Designing a nanobody against 40S ribosomal protein S15a

Target, 40S ribosomal protein S15a: MVRMNVLADALKSINNAEKRGKRQVLIRPCSKVIVRFLTVMMKHGYIGEFEIIDDHRAGKIVVNLTGRLNKNRYIVLTTSAGIMDHEEARRKHTGGKILGFFF

Starting nanobody, numbered sequentially along its chain: QVQLVESGGGLVQAGGSLRLACIASGRISSDYFMAWFRQAPGKEREFVAAIRLRDGSTYYGESVKGRFTISRDNAKNTVYLQMNRLKPEDTAVYFCAALSAGYANFVMVDGFDFWGQGTQVTVSS

Modelled complex:
């Protein structure tokens, strides 16, 4: 079971940091779900690069905030192969449950 | 403090069309997303379509893209779902939902806060 509350909390943290004009935000814990989602965000320019930090606990992620890239509309799915946008899912011939959408 | 009332459900033959309406009342602004979900018996609730009230941007589930159209009338606080080329697989209770805003330019479909009571759509073969 993917822990969607953790993802929701991460999105709120990014949102709050952007509203406050910060250039970075710290996300914890680090998990495969979070990393895969952030990879989709980075691919589409919603965030900059991020770095995973081993703190010998649940891990941390430092996310660079850009705030300036073109914001296209994308559907994001949860599939058996992980979180991916609808274009990647179509290319891989996989289906899944809609997680949400970028706006 | 948002109330949603759906209407327009009913029985329709396969290949037919139906138009659902969702009237919103209470505290609603242009930043809101309004959406349709559906739930068939024994299945999980499924995202159908969403619209951002500010700019009319639309988002569709893959199974309905090209057949369903979501639209809005901000003056009436109403969102519509035009359903064309209906299939028996479209049979479900359709729910209207609303969300005041997403986070970090992303809307999670599990994050919708306000829900209507639902309207039944039955598509016969």
């Amino acid at each position: 079971m993917v822990r969607m509350n953790v993802l929701a909390d991460a999105l709120k943290s990014i949102n709050n940091a952007e509203k406050r004009g910060k250039r970075q935000v710290l996300i914890r814990p680090c998990s495969k779900v979070i990393v895969r989602f952030l990879t989709v965000m980075m691919k589409h320019g919603y965030i900059g690069e991020f770095e995973i930090i081993d703190d010998h606990r649940a891990g941390k992620i430092v996310v660079n905030l850009t705030g300036r890239l073109n914001k296209n509309r994308y559907i994001v799915l949860t599939t058996s192969a992980g979180i991916m946008d609808h274009e990647e899912a179509r290319r891989k011939h996989t289906g899944g449950k809609i997680l949400g959408f970028f706006f | 403090q948002v109330q949603l009332v759906e209407s327009g459900g009913g029985l329709v033959q396969a290949g037919g069309s139906l138009r659902l309406a969702c009237i919103a009342s209470g505290r609603i602004s242009s930043d809101y997303f309004m959406a349709w979900f559906r739930q068939a018996p024994g299945k999980e609730r499924e995202f159908v379509a969403a619209i951002r009230l500010r700019d009319g941007s639309t988002y569709y589930g893959e199974s309905v893209k090209g057949r369903f159209t979501i639209s809005r009338d901000n003056a009436k606080n109403t969102v519509y779902l035009q359903m064309n080329r209906l299939k028996p697989e479209d049979t479900a209770v359709y729910f209207c939902a609303a969300l005041s805003a997403g986070y970090a330019n992303f809307v999670m479909v599990d994050g919708f806060d306000f829900w209507g009571q639902g309207t039944q759509v039955t598509v016969s073969s």

All structures and outcomes here come from computed predictions, not from measurements.

Round 1. In the binder, F33 of CDR1 rests against target F101 and F103, while V109 of CDR3 meets target I98 and L99. What do F33Y and V109I do together? Result: The predicted effect is strongly negative. Y33 loses target F101, which I109 now reaches. The extra hydroxyl or carbon may disturb a close fit, but their effects cannot be separated.

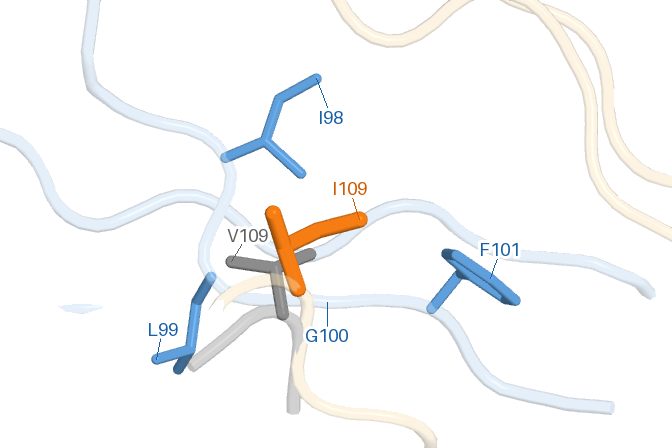
V109I beside target I98, L99 and F101, with the old side chain gray, the new one orange and target residues blue. Only one of the repeated predictions is pictured each time, with dashes for its possible hydrogen bonds; only those that persist from model to model count as bonds in the text.

Round 2. Binder Y59, in CDR2, lies against target R73, F101 and F103. How does Y59H fare? Result: It is predicted to impair binding greatly. H59 keeps those neighbors and hydrogen-bonds to the backbone of target F102, but binder F33, Y103 and A104 lose contacts. A smaller, more polar ring probably suits this aromatic patch less well.

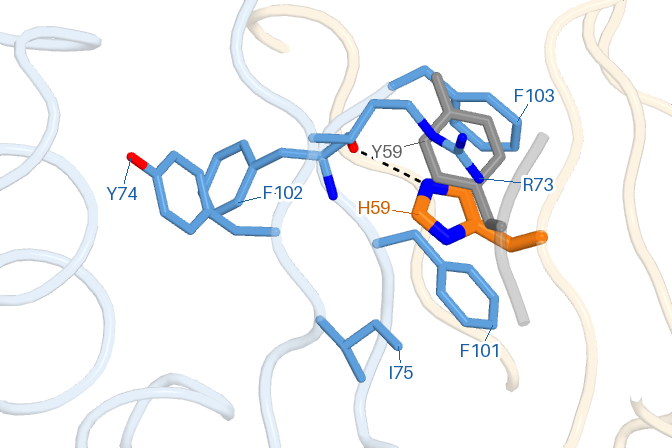
Y59H with target R73 and F101 to F103.

Round 3. Binder V109 touches target I98 and L99 and shares a backbone hydrogen bond with the latter. What follows from V109K? Result: The predicted effect is sharply negative, and the binder cannot be placed reliably. A charged side chain is probably costly against these nonpolar residues.

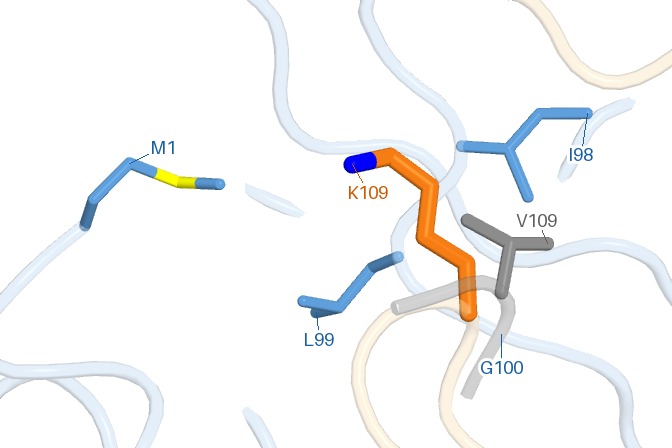
V109K with target M1, I98, L99 and G100.

Round 4. Binder Y59 covers target R73, F101 and F103, and Y103 in CDR3 leans on L11, K12 and N15 of a target helix. What about Y59W with Y103L? Result: The pair is predicted to improve binding and enters the template, the best design so far. Both residues keep their partners, and W59 adds a hydrogen bond to the backbone of target F102. Tryptophan may help by combining that bond with a broad nonpolar face that histidine lacks, although this round isolates neither substitution.

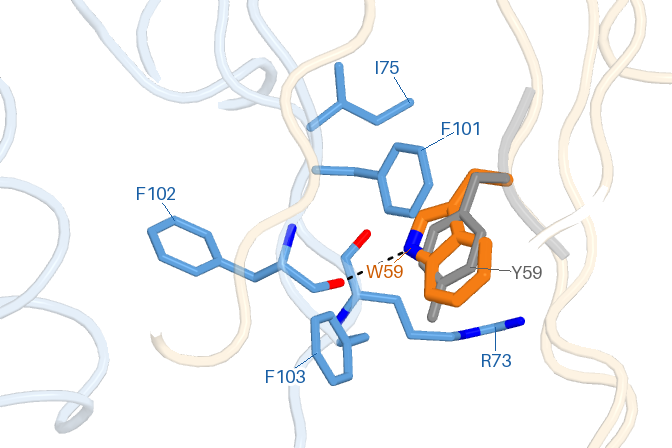
Y59W with target R73, I75 and F101 to F103.

Round 5. In CDR3, G102 only grazes target N15 and F103, and G111 has no lasting target contact. What happens with G102S and G111D? Result: A large negative effect is predicted. S102 settles against target F103, while binder L103 and A104 lose their packing on target L11 and I14. Replacing either glycine may reshape the loop.

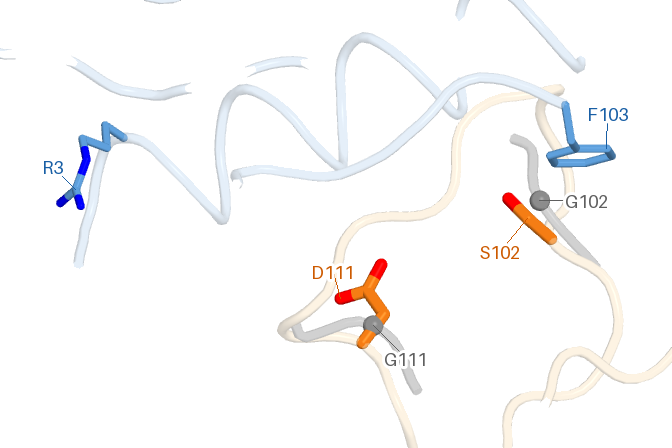
G102S and G111D with target R3 and F103.

Round 6. In CDR3, N105 touches target Y46 and pairs its backbone with that of target F103, while D110 has no consistent target partner. How do N105Y and D110S perform? Result: The predicted effect is positive, and both join the template. Y105 retains those contacts, reaches target R68 and hydrogen-bonds to target E18. The benefit need not come from these additions, since removing the charge at binder position 110 could also matter.

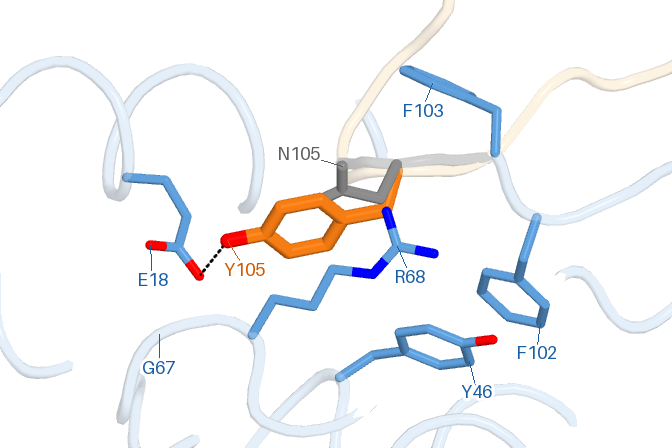
N105Y with target E18, Y46, R68 and F103.

Round 7. Binder G102 skims target N15 and F103, and V107, also in CDR3, sits against target F101 and F103. What comes of G102H plus V107I? Result: Together they are predicted to impair binding severely. H102 finds no stable partner, I107 keeps valine's contacts, and binder A104 loses target I14. Added bulk at either site may displace the loop.

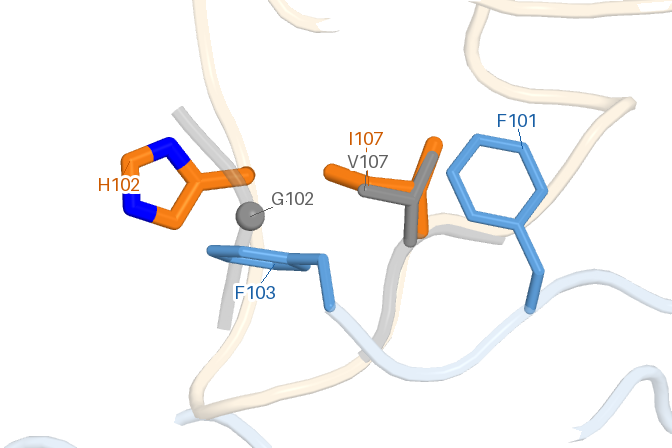
V107I and G102H with target F101 and F103.

Round 8. Binder W59 contacts target R73, I75 and F101 to F103, while the side chain of binder Y105 meets target E18, Y46 and R68. What if W59Y and Y105G are combined? Result: The predicted effect is negative. Y59 loses target I75 and the bond to target F102, and G105 keeps only its backbone bond to target F103. This round alone cannot say which loss matters.

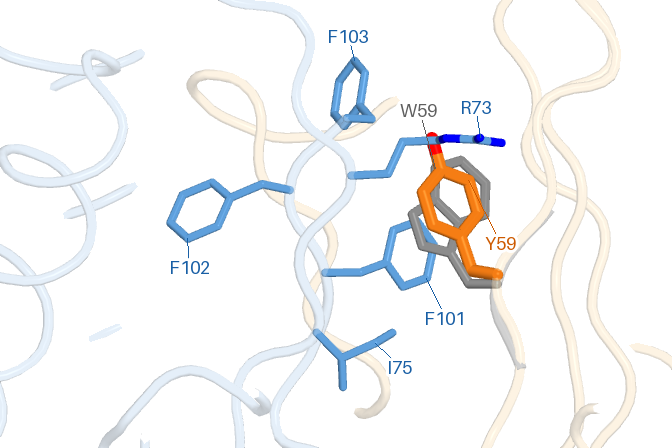
W59Y with target R73, I75 and F101 to F103.

Round 9. Binder S57, in CDR2, touches and hydrogen-bonds to target R73. What does S57K do? Result: The predicted effect is strongly negative. K57 still touches R73 but bonds instead to the backbone of target K71, and binder R52 loses target F103. A positive charge near the target's K71 and R73 is probably unfavorable.

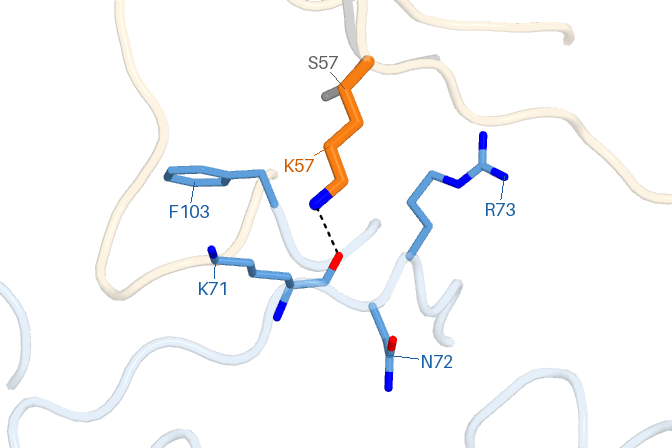
S57K with target K71, N72, R73 and F103.

Round 10. In CDR3, M108 nestles among target M4, L7, A8 and L11, and V109 lies on target I98 and L99. How does M108F with V109T turn out? Result: The pair is predicted to impair binding greatly. F108 adds target L99, while T109 trades nonpolar packing for hydrogen bonds to the target backbone. Crowding by the rigid ring or the polarity of threonine could be responsible.

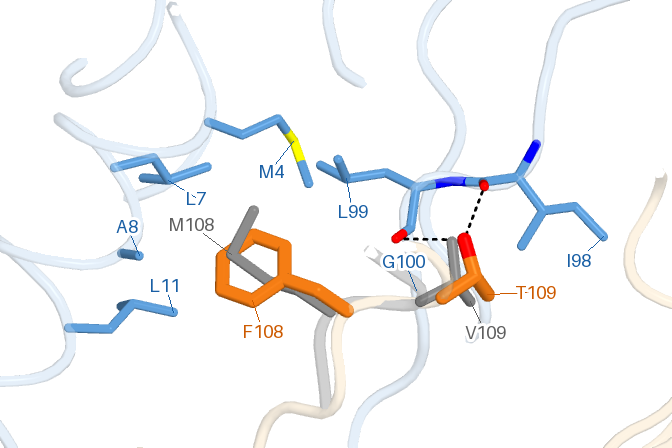
M108F and V109T with target M4, L7, A8, L11, I98 and L99.

Round 11. The side chain of binder Y105 engages target E18, Y46 and R68. What does Y105G do alone? Result: It is predicted to improve binding and is carried into the template. Only the backbone bond to target F103 remains, so the ring's contacts appear dispensable, and glycine may let the loop bend with less strain. This design differs from that of round 8 only at binder position 59, which points to W59Y as the earlier liability.

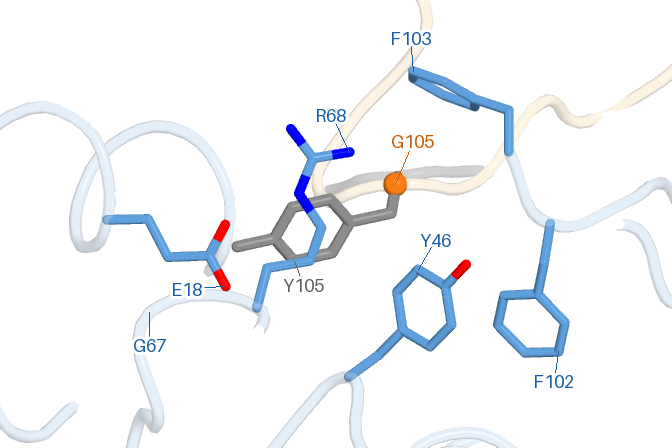
Y105G with target E18, Y46, R68 and F103.

Round 12. Binder V107 presses against target F101 and F103 and shares a backbone bond with the former. What is the effect of V107G? Result: The prediction is strongly negative, with no dependable bound arrangement. Glycine removes the nonpolar side chain and may loosen the backbone pairing.

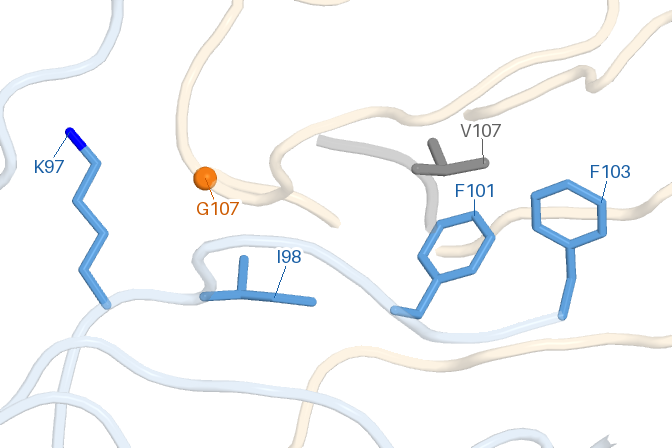
V107G, laid onto the earlier design's pose, with target K97, I98, F101 and F103.

Round 13. Binder W59 spans target R73, I75, F101 and F103 and bonds to the backbones of target R73 and F102. How does W59D compare? Result: It is predicted to impair binding severely, and the binder's placement becomes uncertain. Despite the nearby arginine, a small charged group probably cannot replace a large ring on this mostly nonpolar surface.

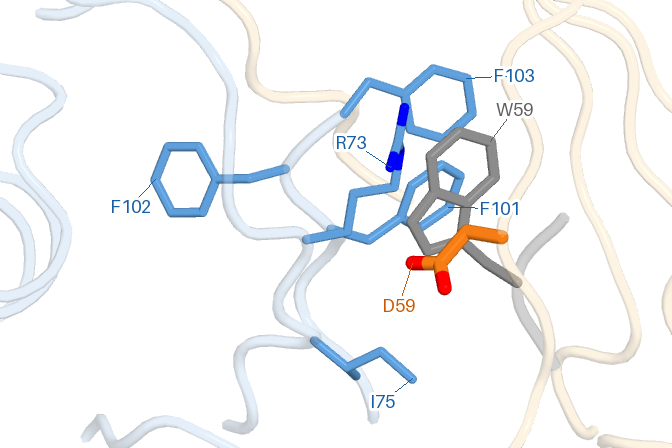
W59D with target R73, I75 and F101 to F103.

Round 14. Binder F33 touches target F101 and F103, while A104 in CDR3 fits against target I14 and N15. What do F33L and A104H bring? Result: The predicted effect is large and negative. L33 keeps both partners, but H104 leaves the helix for target L69, and binder L103 loses target L11. Histidine may be too big for alanine's place, although F33L could contribute.

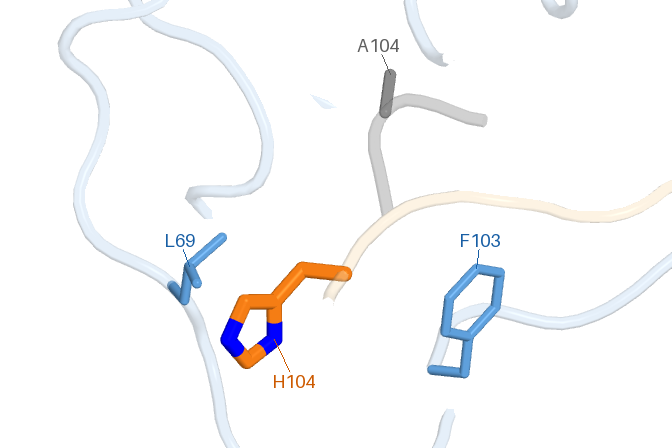
A104H, with the old binder laid onto the new pose, beside target L69 and F103.

Round 15. In the current template, binder S57 only brushes target R73. What happens with S57T? Result: The predicted effect is about neutral, and the template keeps serine. T57 makes fuller contact with target R73, while binder M108 loses target M4. A small, uncharged replacement seems to be tolerated.

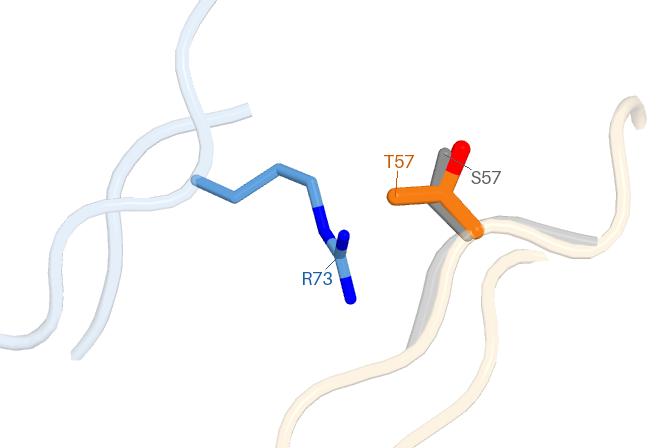
S57T with target R73.

Round 16. Binder V107 rests on target F101 and F103. How does V107M fare? Result: It is predicted to impair binding greatly. M107 keeps the same partners and backbone bond, so the contacts do not explain the drop. Short, branched valine may hold the extended backbone better.

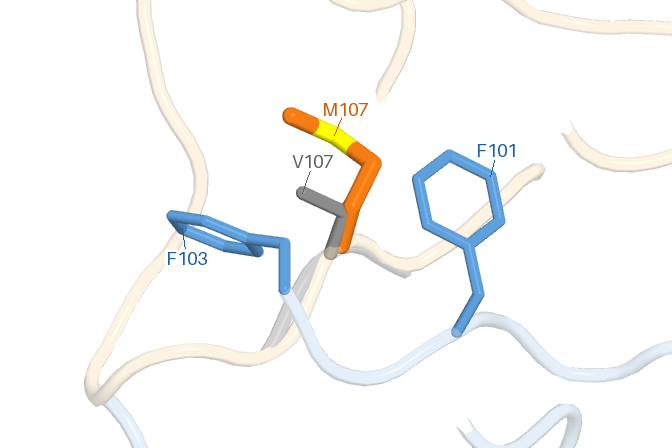
V107M with target F101 and F103.

The best design overall carries Y59W, Y103L, N105G and D110S, and is predicted to bind far better than the start: QVQLVESGGGLVQAGGSLRLACIASGRISSDYFMAWFRQAPGKEREFVAAIRLRDGSTWYGESVKGRFTISRDNAKNTVYLQMNRLKPEDTAVYFCAALSAGLAGFVMVSGFDFWGQGTQVTVSS

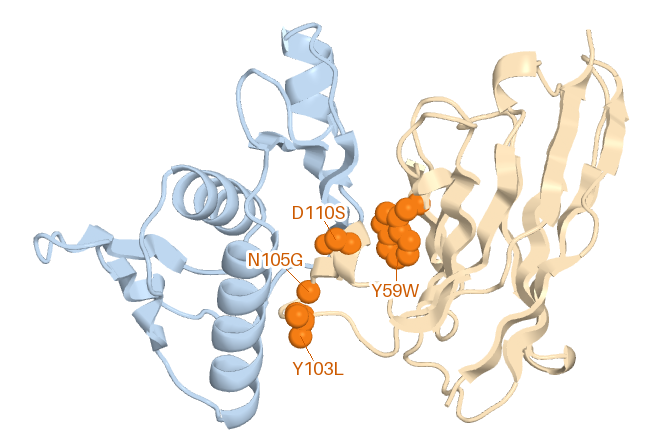
The whole final complex, with the target pale blue, the binder pale orange and side chains that differ from the start as orange spheres.

What does this target want from a binder? The predictions favor a CDR3 whose backbone, at G105, V107 and V109, pairs with that of target F103, F101 and L99. Nonpolar side chains fill in around it: binder L103, A104 and M108 line the target helix from M4 to N15, and binder F106, never varied, sits among target L11, F37, V76 and L99 to F102. Valine is preferred at binder positions 107 and 109, and glycine over tyrosine at 105.

In CDR2, the predictions favor tryptophan at 59, a large ring that covers target R73, I75, F101 and F103 and also hydrogen-bonds to the target backbone. A small, neutral residue suits binder position 57. Binder F33 and F47 add aromatic packing on target F101, while binder E44 and D55 form salt bridges with target K97 and K71.

The predictions argue against lysine at binder positions 57 and 109, smaller polar residues at 59, and glycine or methionine at 107. Changing binder F33, G102, A104, M108 or G111 also looks risky, though each was altered only alongside another substitution.